Mutations in a minibinder against an ArsR-type protein

The target was an HTH arsR-type domain-containing protein from Actinomycetes, possibly a single domain of it.

Target sequence: MTTTTAPNAPSASAPSATTTTACCGITTPGGLTREQAETNATLLKAVADPVRLRLLSIIRDSEGGEACVCDLTPAVGLAQPTVSHHLKVLTEAGLIEREKRGTWAWFRVVPSRLEDVRSIFA

Starting binder: SLSDEETVFEIYQAYVDLEFLPDESKEEQEKLLKRLKELKKEANPENAAIIQGIIEQVEAIIAAS

Predicted starting complex, target first:
């Protein structure tokens, strides 16, 4: 039986161009950057509420993916200032869009923004 | 004139308008105020009190802008 000895492994073969050598050679931390984590956390906070999840589901399941404020308030059974606040939070997060048709506000889900939520953990 | 049910739906709309009002121009803010004052005139006393509360919030937003 013969075994060729392969001595190795000297230092890491790809030294960092911009940092000093550290234990274990970590020069580009894995995972999300701070900015990415903050952005994702903001989006997740916008959906992390039972009322907002219910509102999203009701709007999404409505014909054409849109619903009028006059239908939404009775559907969730909460006081209107509370419903309006949640609609504003969802709108500011880009998860729904508000459109006035005459005097009435309509809300529509934004499918690409829902995909952004899903993709955080894809 | 509006029925009481129609006034309730206008109140629902007014709460939505109020949430987005700081982002609107001063002209749009004043248009909402005028519309609410007209709505109050036709409302029953219970709804008129609700509308008055919304009016006060609109006035505070206008004064702060």
């Amino acid at each position: 039986m013969t075994t060729t000895t392969a001595p190795n492994a000297p230092s890491a073969s790809a030294p960092s161009a911009t940092t000093t050598t550290a234990c274990c050679g970590i020069t580009t931390p894995g995972g999300l950057t701070r900015e990415q984590a903050e952005t994702n956390a903001t989006l997740l906070k916008a959906v992390a509420d039972p009322v907002r999840l219910r509102l999203l589901s009701i709007i999404r399941d409505s014909e054409g993916g849109e619903a009028c404020v006059c239908d939404l308030t009775p559907a969730v059974g909460l006081a209107q200032p509370t419903v309006s606040h949640h609609l504003k939070v969802l709108t500011e997060a880009g998860l729904i869009e508000r459109e006035k048709r005459g005097t009435w506000a309509w809300f529509r889900v934004v499918p690409s923004r829902l995909e952004d939520v899903r993709s955080i953990f894809a | 004139s509006l029925s009481d049910e129609e006034t309730v739906f206008e109140i629902y709309q007014a709460y939505v308008d109020l949430e987005f009002l700081p982002d609107e121009s001063k002209e749009e803010q004043e248009k909402l105020l005028k519309r609410l004052k007209e709505l109050k005139k036709e409302a029953n006393p219970e709804n008129a009190a609700i509308i008055q509360g919304i009016i006060e919030q609109v006035e505070a937003i206008i004064a702060a802008s």

All structures and binding effects described here, however plausible, were computed rather than measured.

1. Y12F/Q13F was predicted to bind far more weakly than the starting design, which remained the baseline (the best design so far). In the binder's first helix, Tyr12 had packed against target Thr73 and Gln80, while Gln13 lay against Thr103, Trp104 and Ala105 and hydrogen-bonded to the Ala105 backbone. Phenylalanine cannot replace that side-chain bond, although the mutant gave no reliable pose to confirm this explanation.

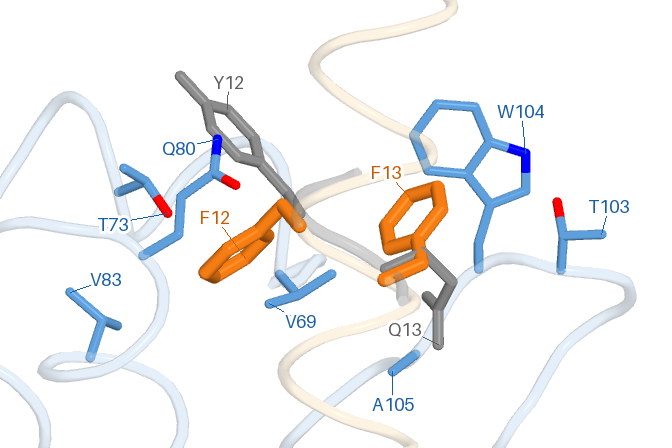
Y12F/Q13F near target Thr73, Gln80, Trp104 and Ala105, with old side chains gray, new ones orange and target residues blue. Throughout, dashed lines are the polar contacts of just the one model drawn; a bond that most other predictions lack is treated as absent in the text.

2. F20L/R35K was a much poorer predicted binder. Phe20, also in the first helix, had rested on target Lys88, Thr91 and Arg98, whose side-chain carbons may suit a broad ring better than leucine. In the second helix, lysine preserved the positive charge that Arg35 had placed near target Lys100. The mutant's placement was uncertain.

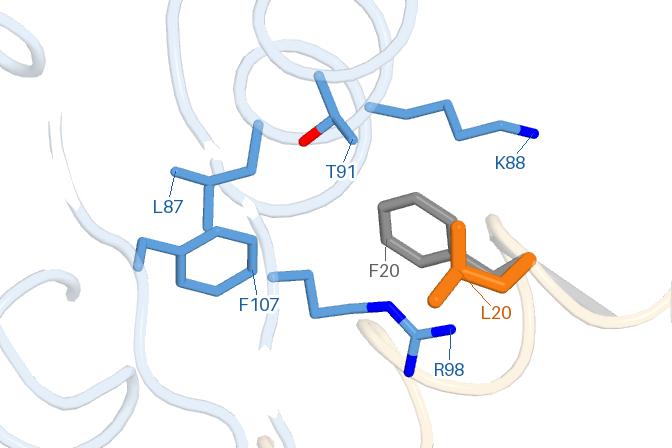
F20L overlaid on the baseline pose, beside target Lys88, Thr91 and Arg98.

3. F9K/E19I was predicted to destabilize the complex. Binder Phe9 had packed on target Cys70 and Trp104, and Glu19 on the helical residues Ser84, His85 and Lys88. The mutations put a charge beside a nonpolar patch and a hydrophobic group beside a polar one, but without a dependable pose neither could be blamed.

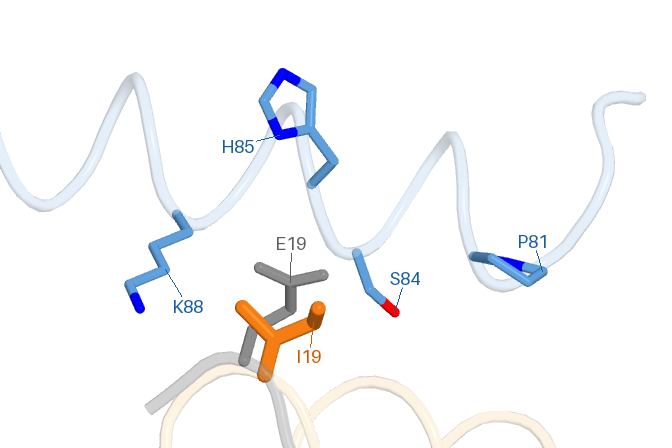
E19I with target Ser84, His85 and Lys88.

4. With F20L/R35M, predicted binding was again far weaker, and no trustworthy pose emerged. Methionine removed the like charge near target Lys100, yet did not rescue the design. Two different residues at binder position 35 had now fared similarly, casting suspicion on the shared loss of Phe20.

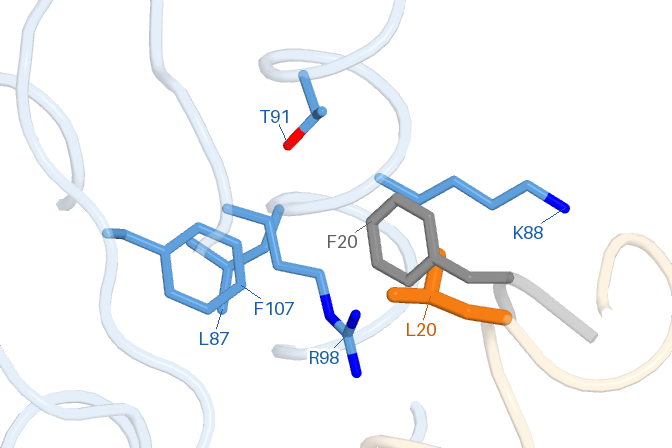
F20L with target Leu87, Lys88, Thr91 and Arg98.

5. Q13R/E19T was predicted to destabilize the complex greatly. Arginine replaced the compact amide that had bonded to target Ala105 and brought a positive charge toward an already basic surface. Threonine shortened the side chain facing target Ser84 and His85 and is less suited to a helix. Its contacts, like the arginine's, could not be assigned.

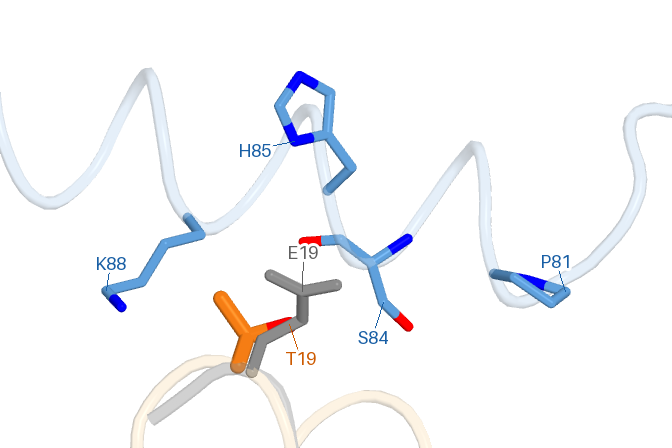
E19T overlaid on the baseline pose, beside target Ser84, His85 and Lys88.

6. Y12I/F20L proved a much poorer predicted binder, with no settled binding position. It removed the binder's aromatic rings from target Thr73 and Gln80 at one site and from Lys88, Thr91 and Arg98 at another. The recurrence of F20L left the effect of Ile12 unclear.

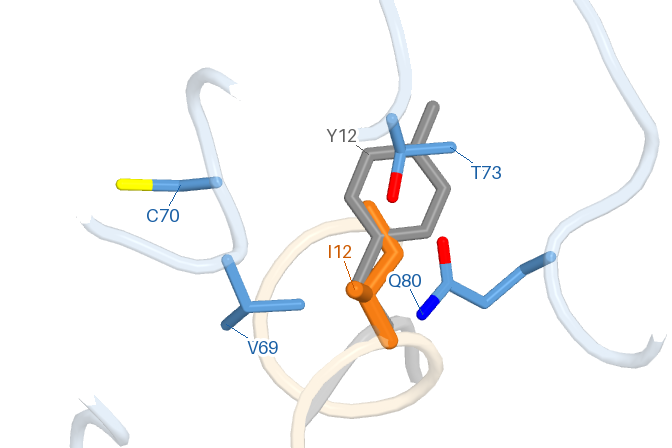
Y12I overlaid on the baseline pose, beside target Thr73 and Gln80.

7. E19I/D23A was predicted to bind more weakly. Alanine eliminated the like-charge pairing of binder Asp23 with target Glu92, but any benefit was insufficient. As in mutant 3, isoleucine may have been a poor match for the polar target surface around Ser84, though the pose was too uncertain to tell.

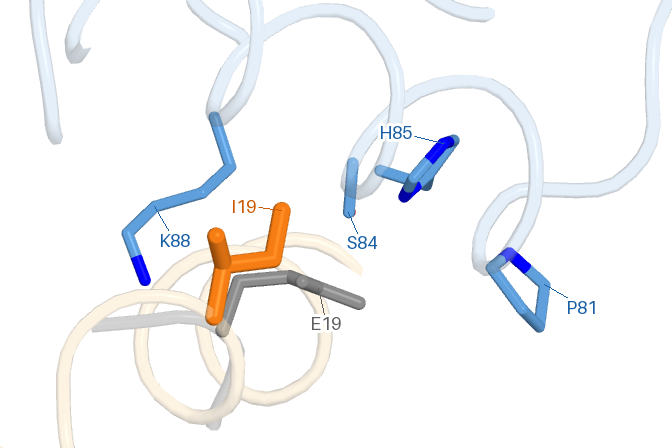
E19I overlaid on the baseline pose, beside target Ser84, His85 and Lys88.

8. Y15M/F20Y was a poorer predicted binder. Binder Tyr15 had covered target Gln80 and Pro81, and rings often pack well on proline, so flexible methionine may have been an inferior substitute. Tyrosine at position 20 kept a ring but added a hydroxyl needing space and a partner. No reliable pose resulted.

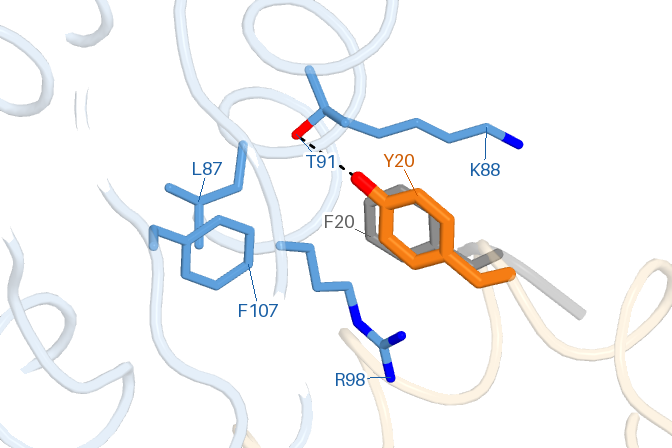
F20Y with target Lys88, Thr91 and Arg98.

9. V16D/K31A was predicted to stabilize the complex and became the baseline. Binder Asp16 retained the valine's packing on target Val69 and Phe107 and its backbone hydrogen bond to Ser84, while adding a salt bridge to Arg98 on a target strand. That charge pair was the likeliest source of the gain. Position 31, in the binder's second helix, made no persistent target contact before or after, but was not tested separately.

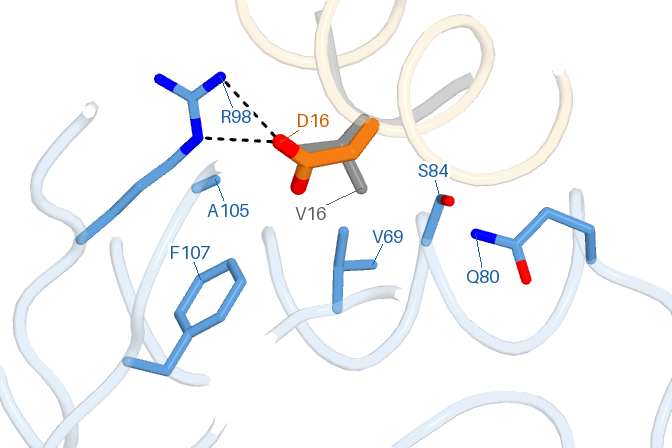
V16D with target Val69, Ser84, Arg98 and Phe107.

10. D17V/F20E was predicted to bind far more weakly than this new baseline and could not be placed with confidence. Binder Asp17 had formed salt bridges with target Arg98 and Lys100, which valine cannot make. Glutamate at position 20 offered a negative charge to the same basic region, but gave up the ring's packing surface.

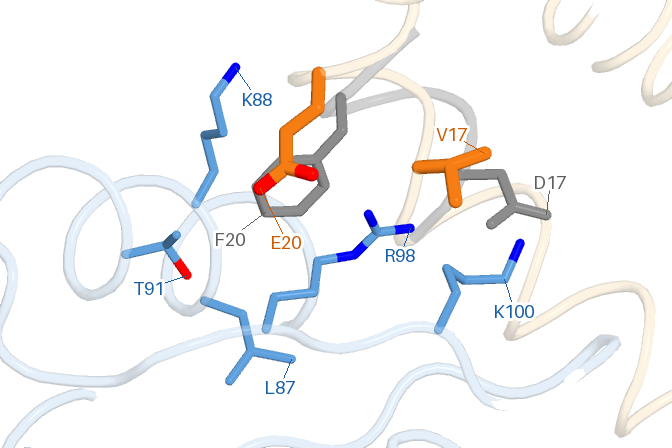
D17V/F20E overlaid on the baseline pose, beside target Lys88, Thr91, Arg98 and Lys100.

11. E10H/E19Q was a better predicted binder, and both mutations were carried forward. Binder His10 packed on target Trp104 as glutamate had, perhaps more favorably because of its ring. Gln19 stayed on target Ser84, exchanged packing on His85 for Lys88, and kept the backbone hydrogen bond to Lys88. Binder Tyr12 also gained contact with target Pro74. These shifts did not single out a cause.

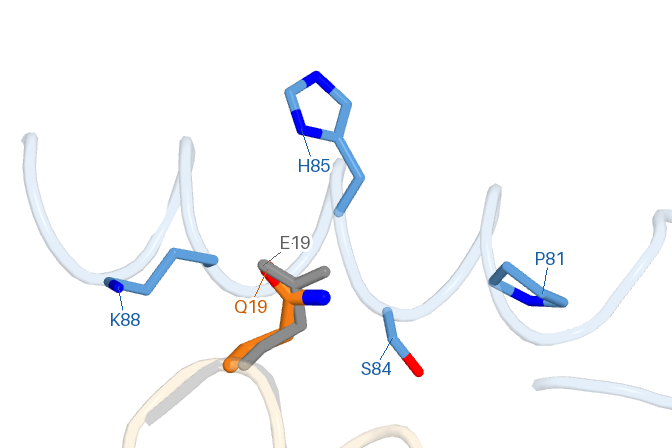
E19Q with target Ser84, His85 and Lys88.

12. F9L/F20L was predicted to destabilize the complex severely. Binder Leu9 preserved the packing on target Cys70 and Trp104, whereas Leu20 touched only Arg98, losing Lys88 and Thr91. This supported the inference that leucine could not span the surface covered by Phe20.

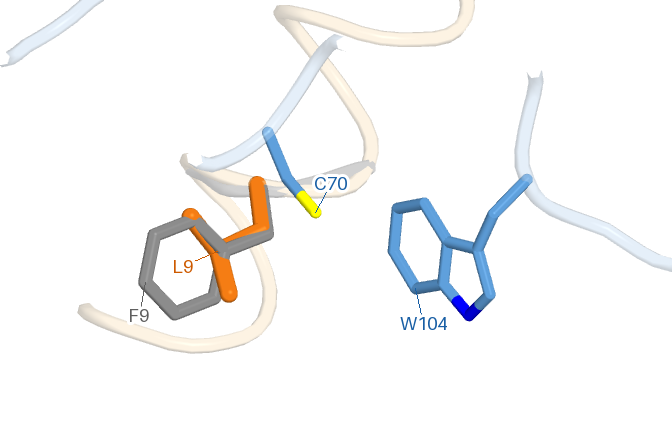
F9L with target Cys70 and Trp104.

13. F9R/Y12A was predicted to bind more tightly and became the baseline. Binder Arg9 still packed on target Cys70 and Trp104, where its flat, charged end could plausibly interact with the indole ring. Ala12 kept contact with target Gln80 but lost Thr73, Pro74 and the backbone hydrogen bond to Gln80, while binder Gln13 gained packing on target Thr103. The contacts did not fully explain the improvement, but Tyr12 was evidently dispensable alongside Arg9.

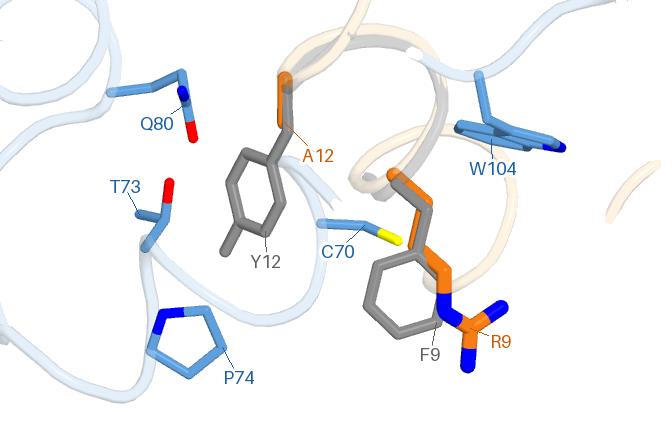
F9R/Y12A with target Cys70, Thr73, Pro74, Gln80 and Trp104.

14. D16P/D17N gave a much poorer predicted binder with no dependable pose. It removed the binder's charges that had paired with target Arg98 and Lys100. Proline, which lacks a backbone amide hydrogen, may also have distorted the binder's first helix where it crossed target Val69 and Phe107.

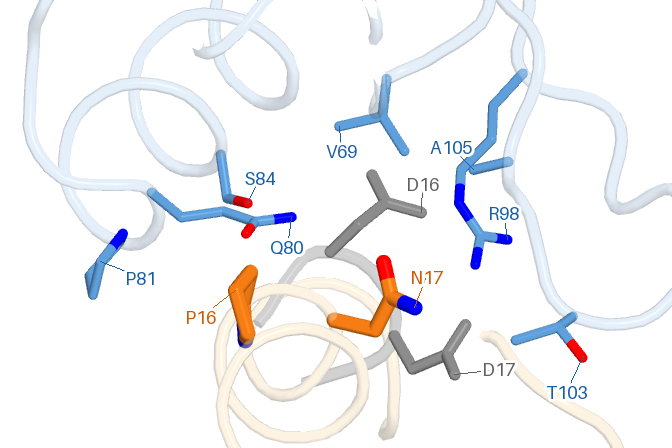
D16P/D17N with target Val69, Ser84 and Arg98.

15. For Q13S/F20V, predicted binding was far weaker. Binder Ser13 hydrogen-bonded to the backbone of Thr103 in a target loop and still touched Trp104, but lost the glutamine's bond to Ala105 and its packing on Val69 and Ala105. Val20, like leucine, reached only target Arg98. Both side chains appeared too short for their sites.

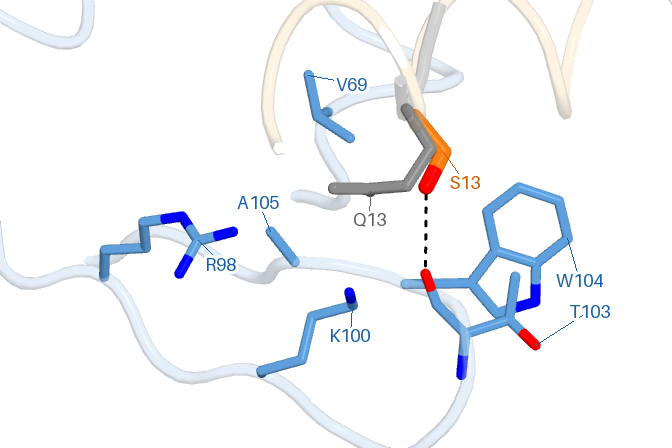
Q13S with target Val69, Thr103, Trp104 and Ala105.

16. D17K/F20H was predicted to destabilize the complex greatly, and its pose was unresolved. Lysine reversed the binder's charge opposite target Arg98 and Lys100, probably turning attraction into repulsion. Histidine supplied a smaller, more polar ring where Phe20 had met target Lys88 and Thr91.

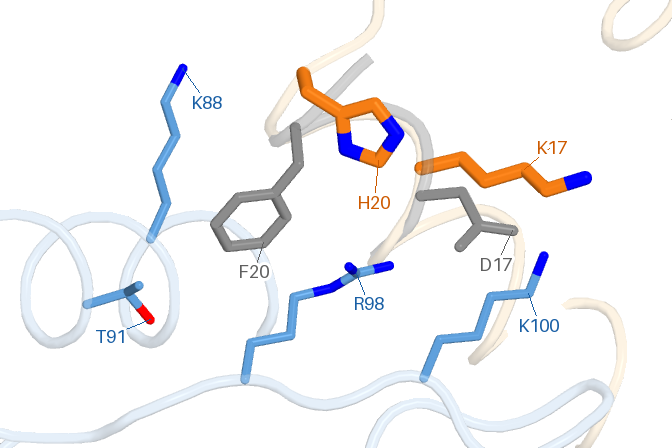
D17K/F20H with target Lys88, Thr91, Arg98 and Lys100.

17. R9L/Q19Y was a poorer predicted binder. Binder Leu9 kept target Trp104 but lost Cys70. Tyr19 gave up packing on target Lys88, yet added Pro81, His85 and a hydrogen bond to the Pro81 backbone, and binder Phe20 reached target Phe107. The added contacts thus brought no net benefit, possibly because Arg9 or Gln19 had been the better chemical match.

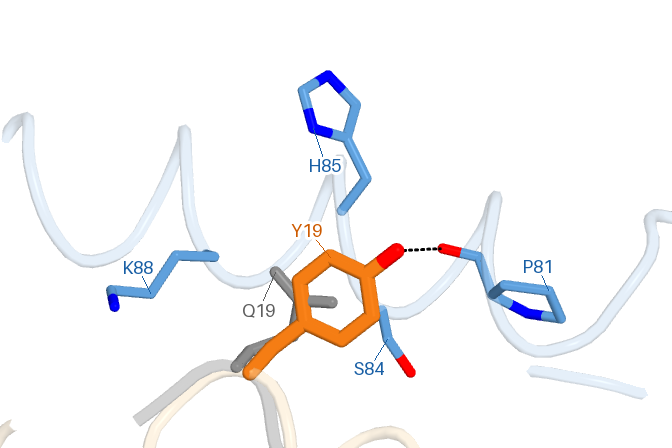
Q19Y with target Pro81, Ser84, His85 and Lys88.

18. Q13L/F20Y was predicted to bind more weakly. Binder Leu13 packed on target Thr103 and Trp104 but lost Val69 and Ala105, including the hydrogen bond, and Tyr20 lost Thr91. Binder His10 and Asp16 also slipped from target Trp104 and Phe107, respectively, and Arg35 no longer lay near Lys100, suggesting a wider shift. As in mutant 8, the penalty was milder than in mutants with other replacements for Phe20.

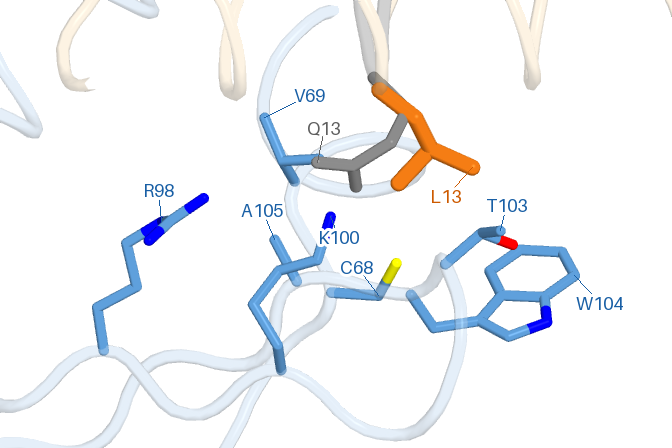
Q13L with target Val69, Thr103, Trp104 and Ala105.

19. D16L/Q19E was predicted to destabilize the complex markedly. Binder Leu16 packed more broadly, on target Val69, Ser84, Leu87 and Phe107, but could not form the salt bridge to Arg98. Binder Asp17 lost its bridge to Arg98 too, although Glu24, in a binder loop, gained one. Glu19 restored the starting residue and its contact with target His85. The large loss suggested that charge pairing at position 16 mattered more than extra hydrophobic contact, though the reversion may have contributed.

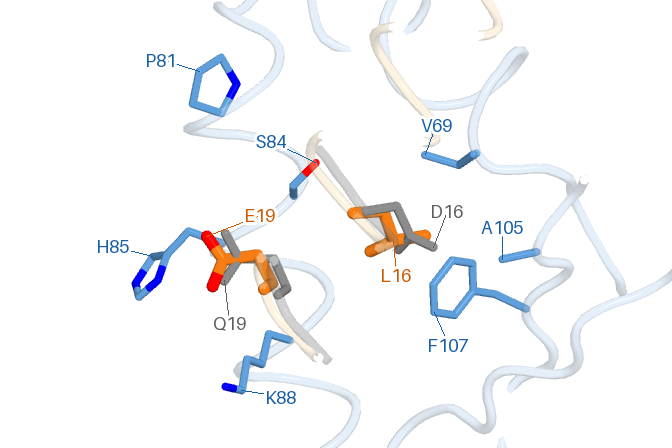
D16L/Q19E with target Val69, Ser84, His85, Lys88 and Phe107.

The best design overall was mutant 13, which carried F9R/E10H/Y12A/V16D/E19Q/K31A. It was a far better predicted binder than the starting design, and its interface was modelled with confidence.

Final binder: SLSDEETVRHIAQAYDDLQFLPDESKEEQEALLKRLKELKKEANPENAAIIQGIIEQVEAIIAAS

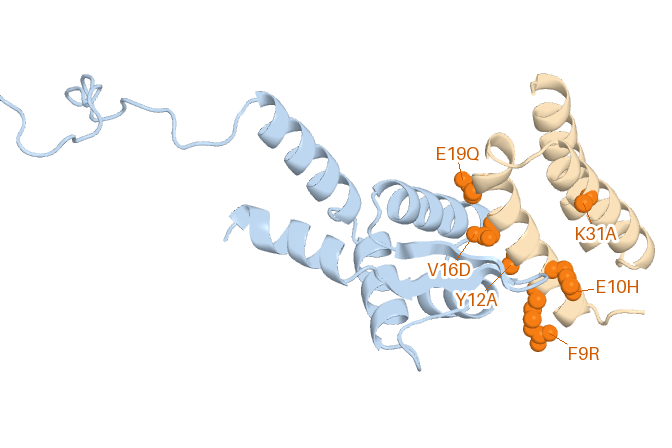
The final complex, with the target pale blue, the binder pale orange and side chains differing from the start shown as orange spheres.

The predictions favored an interface carried by the binder's first helix, with acidic residues facing the target's basic strand residues: Asp16 paired with Arg98, and Asp17 with Arg98 and Lys100. On either side, they favored Gln13, which could bond to the backbone of target Ala105, and Phe20, which spanned target Lys88, Thr91 and Arg98. Around this core, the preferred binder had Arg9 and His10 on target Trp104, a small Ala12 on Gln80, Tyr15 on Gln80 and Pro81, and the neutral, polar Gln19 on Ser84 and Lys88.

Because the mutations came in pairs, these preferences were inferences. The predictions argued most consistently against replacing binder Phe20, especially with a smaller residue, or Gln13. They also disfavored removing either acidic charge at positions 16 and 17, placing proline in the binding helix, and adding hydrophobic bulk at position 16 or 19 merely to gain contact.